Interviewer: Which surface of the target does the binder cover?

Designer: Neighbouring strands and loops of a Secretion system C-terminal sorting domain-containing protein from Cesiribacter andamanensis. A largely nonpolar patch lies beside a charged one, and the binder's first and third helices cover both. All structures and outcomes here are inferred from computer predictions, not measured.

Interviewer: The target sequence is: MSVFPNPADGELNIEIDETTLKVKDGLLAGFEIHLYNNSNELVYSKKEVRNKLTIPVKQLPNGIYHLHFLHPTGSQVRHVIIQH

The starting binder, our first working design, is: SPADDARETLAIMKKNFAKVKKIAKKKTKKARKLVKEAEAALKDLEKLVKKLMKVKDEEKAEAMLKEVENQAYDLYLQFMEVLNA

A model of the two together, with the target as the first chain:
Amino acid sequence: MSVFPNPADGELNIEIDETTLKVKDGLLAGFEIHLYNNSNELVYSKKEVRNKLTIPVKQLPNGIYHLHFLHPTGSQVRHVIIQH
Amino acid sequence: SPADDARETLAIMKKNFAKVKKIAKKKTKKARKLVKEAEAALKDLEKLVKKLMKVKDEEKAEAMLKEVENQAYDLYLQFMEVLNA
């Protein structure tokens, strides 16, 4: 999973390799994205079936955030810096 | 744009459904019944995407895109039910 730019200003882009999203019989699985602030408060979530998405972050305060990728075969976490 | 994102979402779901339909032919009677329900849901998704493509108000289009994405995720779960039946 690629997350860019880091630091992010206006938007955060997430790109996932289609091989990562493949599950049983070559289906592209849906997943969830959760974004938490440094106080572990959920500030954004999205359900998605595409391997590329954009998160608007312009209204989020500067700081360190935890991006959680939730998928049936496992989860991943990335630390993201938001700086305007 | 909301229209581009909705079209891409629909295209992915159509590709997934084609795979699911193929697999279900060799599975249980329950799986084949679930495919018919999933097909109906895919048609509803396609109607919603077509409606979104005609919307000129950006805020309305963004709200409709959220509904497209929610329906697509639910449809993915229906596809998994077919595969697990």

The first mutant combines D5→E and Y76→W. What do those binder residues touch?

Designer: D5, in helix 1, forms a salt bridge with target R50, and Y76, in helix 3, rests on target A29 and G30. The pair is predicted to be harmless but no help, so neither is kept. E5 preserves the bridge and W76 also reaches target P72, while binder L83 loses its backbone hydrogen bond to target K24.

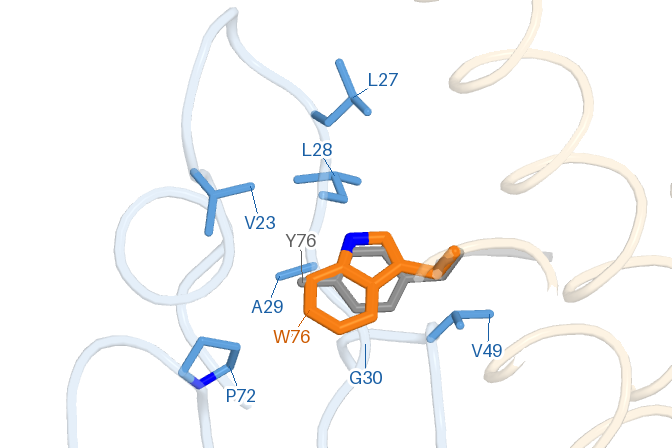
Y76→W near target A29, G30 and P72, with the old side chain gray, the new one orange and target residues blue. Throughout, dashed lines are the polar contacts of just the one model drawn; the discussion ignores those that don't recur across predictions.

Interviewer: What about Y73→F with M80→L?

Designer: Both are in helix 3, where Y73 lies across target G30, F31, E32 and K47, and M80 grazes target V23 and L27. The modelled interface is about as good, and the working design stands. F73 keeps the same partners, suggesting the hydroxyl is dispensable, while L80 makes no lasting contact.

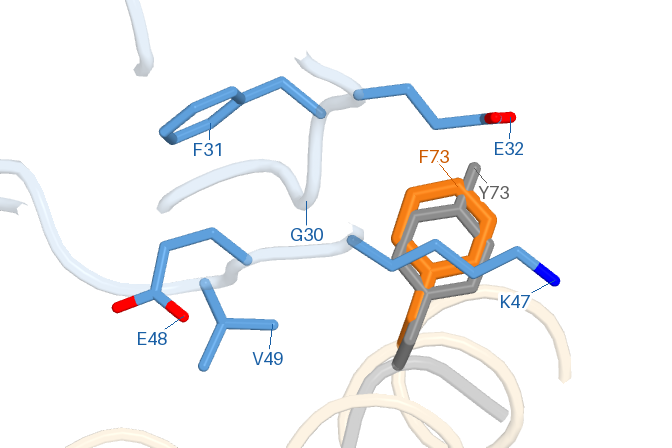
Y73→F beside target G30, F31, E32 and K47.

Interviewer: And R7→K?

Designer: R7, in helix 1, has no stable contact with the target. Expected affinity is essentially unchanged, so arginine stays. Lysine keeps the charge and does not engage the target either.

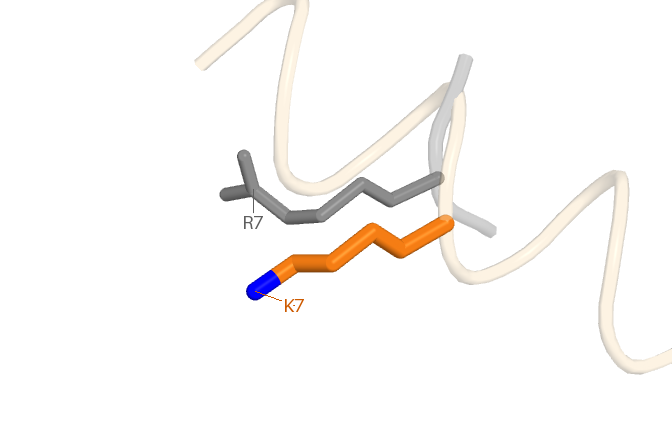
R7→K, with no target residue close enough to draw.

Interviewer: What happens with F79→M?

Designer: F79, in helix 3, leans on target L27. This edit is predicted to be harmless, and is not adopted. Methionine only brushes L27, so the ring's contact apparently contributes little.

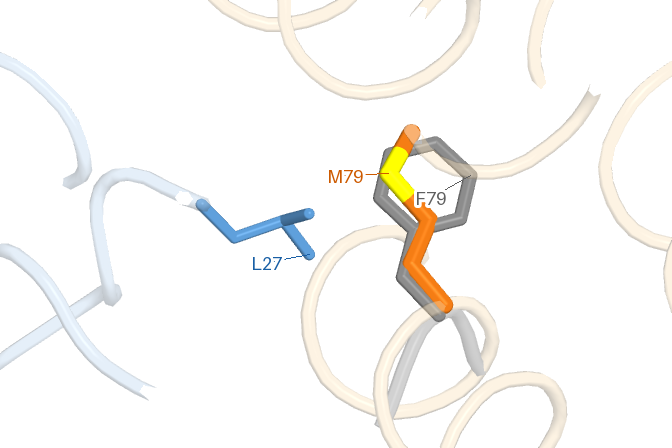
F79→M beside target L27.

Interviewer: How does N70→E fare?

Designer: N70, in helix 3, just skims target K47. The modelled interface improves, and this mutant becomes the working design. E70 has no steady partner, though binder E8 gains a salt bridge to target K52 and binder Y73 trades target F31 for V49. Extra negative charge may suit this lysine-rich region, but E70's own contacts don't explain the gain.

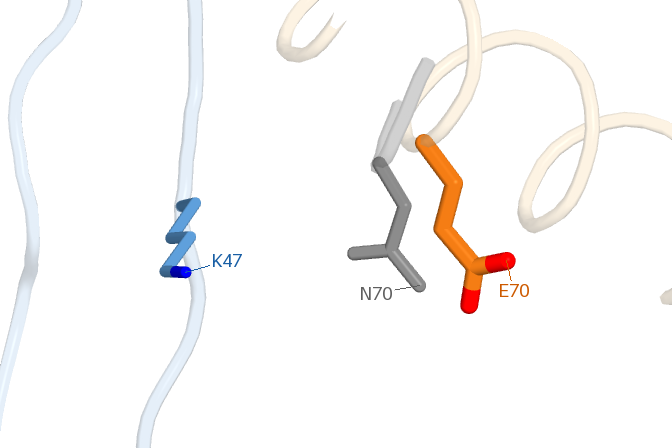
N70→E near target K47.

Interviewer: What about N16→Y?

Designer: N16, in helix 1, sits against target L27 and hydrogen bonds to the backbone of target L28. Tyrosine is expected to reduce affinity sharply, and is dropped. The binder can no longer be placed reliably, so new contacts are unknown. A bulky ring may not fit where a small polar group meets the backbone.

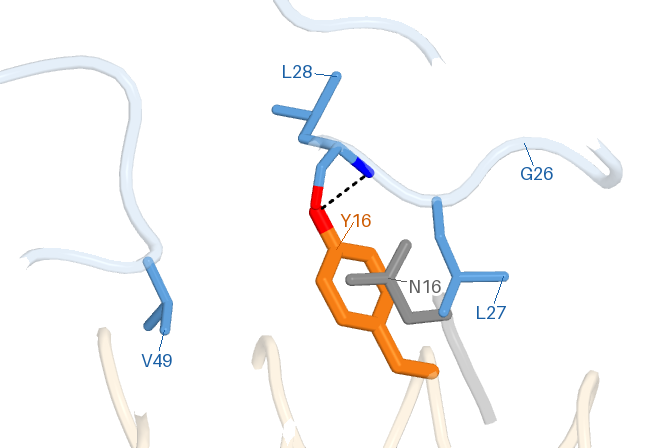
N16→Y near target G26, L27 and L28.

Interviewer: And I23→E together with Y73→E?

Designer: I23, in helix 1, touches target D25, while Y73 now covers target G30, K47 and V49. Together the edits are predicted to be harmful, and both are discarded. The binding arrangement becomes uncertain. Repulsion from D25 or loss of the ring's broad surface could be responsible, but this mutant cannot separate them.

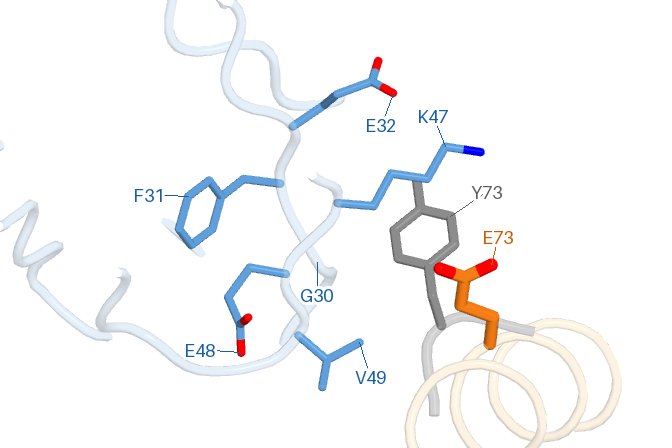
Y73→E among target G30, E32, K47 and V49.

Interviewer: What does E8→W do?

Designer: E8, in helix 1, forms salt bridges with target R50 and K52. The modelled interface holds level, and the working design keeps glutamate. Tryptophan lies against both residues, so either its packing compensates or those bridges matter little.

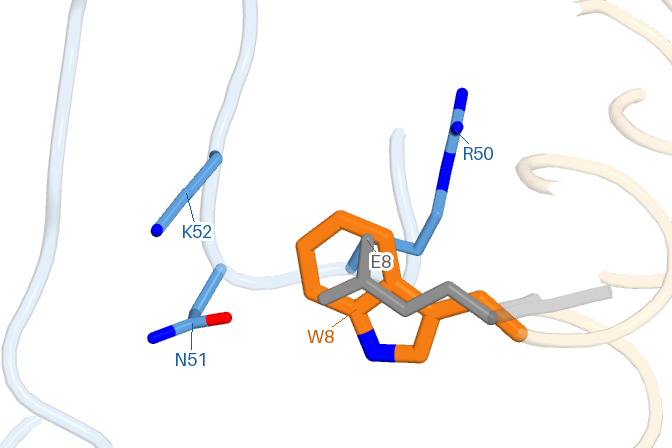
E8→W beside target R50, N51 and K52.

Interviewer: And E69→Y?

Designer: E69, in helix 3, bridges target K46 and R50, although the like-charged target E48 is close. The modelled interface deteriorates badly, so the edit is rejected. No trustworthy placement emerges. Tyrosine removes the charge and adds bulk, probably leaving that basic pair without a suitable partner.

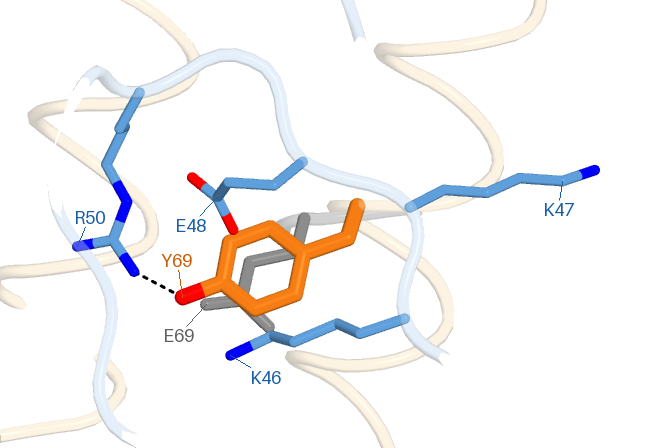
E69→Y near target K46, E48 and R50.

Interviewer: What about A72→G?

Designer: A72, in helix 3, makes glancing contact with target V49. Removing its methyl group is predicted to be harmless, but without a gain alanine stays. Glycine still grazes V49, and binder E8 loses its bridge to target K52. The methyl seems to add little.

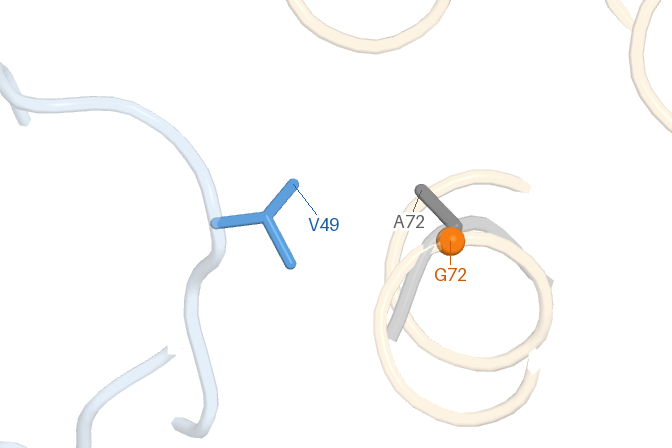
A72→G beside target V49.

Interviewer: How does N16→M fare?

Designer: N16 still touches target L27 and bonds to the L28 backbone. Methionine is expected to reduce affinity, and is not kept. The binder's position is too uncertain to read contacts from. Since tyrosine also loses ground, this site probably wants a polar group suited to that backbone bond.

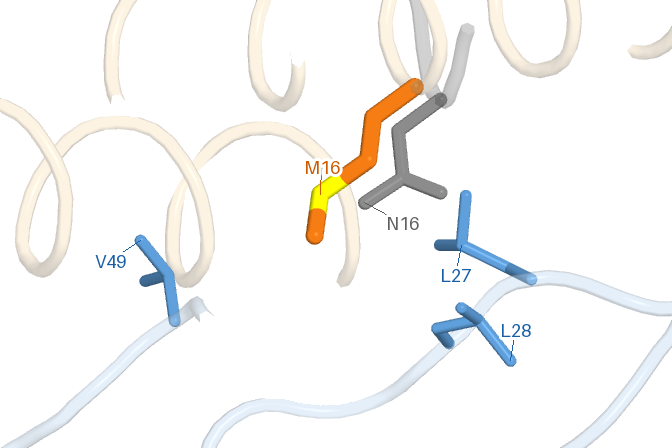
N16→M near target L27, L28 and V49.

Interviewer: And D5→W with Y76→V?

Designer: D5 pairs with target R50, and Y76 rests on target A29 and G30. This mutant is predicted to be harmful and is set aside. Its docking is unclear. Tryptophan cannot make the salt bridge, and valine is short and less comfortable in a helix, so either edit could be responsible.

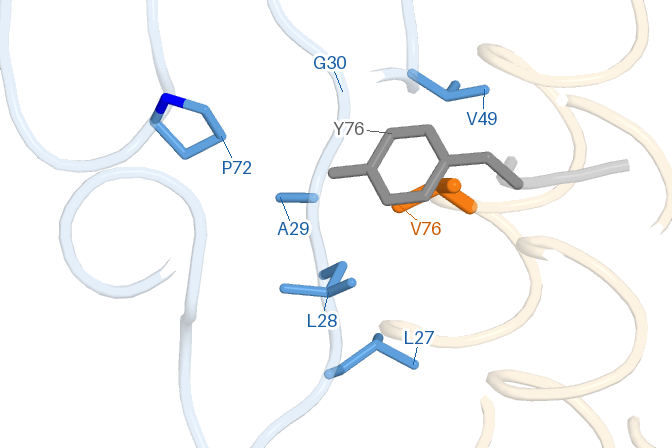
Y76→V near target L28, A29, G30 and V49.

Interviewer: What happens with E69→D?

Designer: E69 has its bridges to target K46 and R50, with E48 nearby. Aspartate is expected to enhance affinity, and joins the working design. D69 keeps the bridges and remains near E48. Binder T9, I12 and K19 gain contact with target V49, L28 and L27, respectively, while binder E8 loses its bridges and Y73 leaves V49. The shorter acid may let helix 1 settle more snugly.

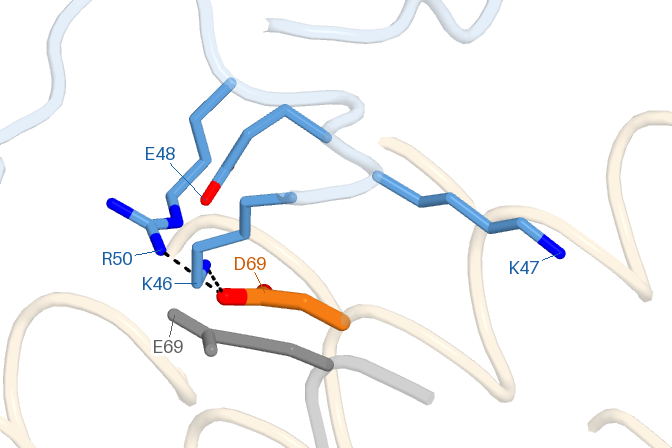
E69→D near target K46, E48 and R50.

Interviewer: What about N16→E?

Designer: N16 retains its contact with target L27 and its bond to the L28 backbone. Predicted affinity hardly moves, so the working design is unchanged. E16 preserves the bond and touches both leucines, which supports the idea that a compact polar tip matters here. Elsewhere, binder I12 and K19 lose their new packing, and binder Y73 loses a hydrogen bond to target E32.

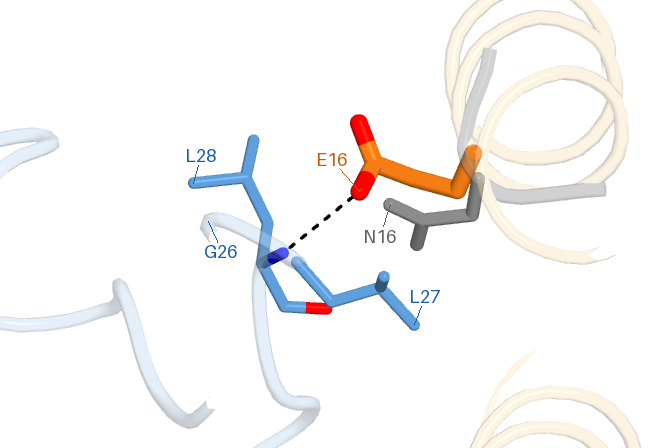
N16→E beside target G26, L27 and L28.

Interviewer: And N16→E combined with Y76→M?

Designer: N16 meets target L27 and L28, and Y76 lies on target A29 and G30. The modelled interface improves greatly, and both edits enter the working design. E16 keeps the backbone bond, while M76 nestles against target L28, A29 and V49. Binder E70 now touches target K47, and binder M80 meets V23. Because N16→E alone is neutral, methionine probably drives the gain, though it may need E16 alongside. Its flexible chain seems to fit between the nonpolar target residues better than a rigid ring.

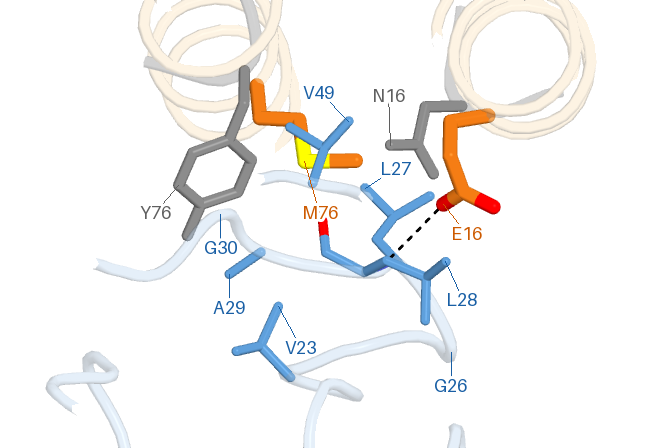
Y76→M and N16→E near target L27, L28, A29 and V49.

Interviewer: What does I23→M with K66→R do?

Designer: I23 only grazes target D25, and K66, in helix 3, brushes target K46. These edits are predicted to be harmless, and neither is carried forward. M23 touches D25 and L27, while R66 lies against K46 and hydrogen bonds to the backbone of target S45. Added contacts at the rim apparently need not improve a design.

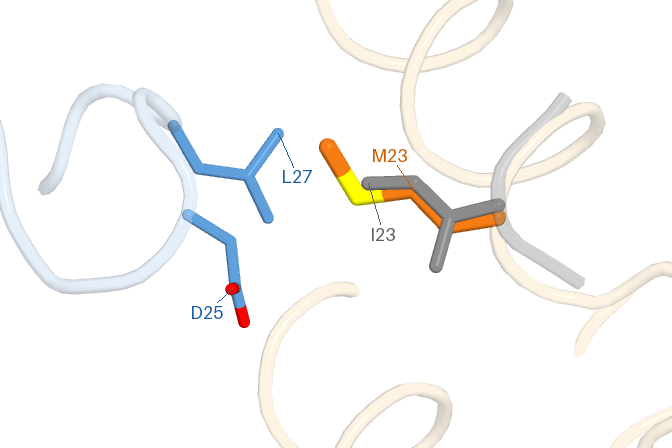
I23→M beside target D25 and L27.

Interviewer: Which design comes out best overall?

Designer: The one carrying N16→E, E69→D, N70→E and Y76→M. Its modelled interface is confident and far better than the starting one.

Its sequence is: SPADDARETLAIMKKEFAKVKKIAKKKTKKARKLVKEAEAALKDLEKLVKKLMKVKDEEKAEAMLKEVDEQAYDLMLQFMEVLNA

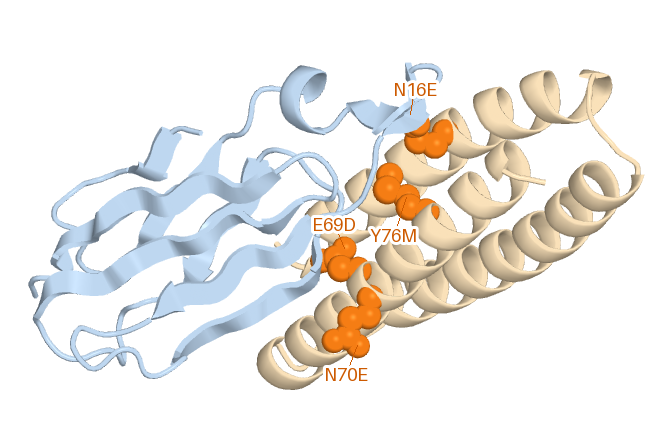
The final complex, with the target pale blue, the binder pale orange and side chains that differ from the start as orange spheres.

Interviewer: So what does this target want from a binder?

Designer: The predictions favor an acid at binder position 69, aspartate over glutamate, facing target K46 and R50. They also favor glutamate at 70, near target K47, and an acid at 5 maintains a bridge to R50. Position 16 suits asparagine or glutamate, which can bond to the backbone of target L28. At 76 they favor flexible, nonpolar methionine, seen alongside E16, to reach target L28, A29 and V49. An aromatic ring at 73 covers target G30 to E32 and K47, while binder M13 and V20 supply nonpolar contact with target V49 and L27. Binder positions 7, 8, 72 and 79 tolerate the edits tried.

The predictions argue against tyrosine or methionine at 16 and tyrosine at 69. They also disfavor I23→E with Y73→E, and D5→W with Y76→V, though only as pairs.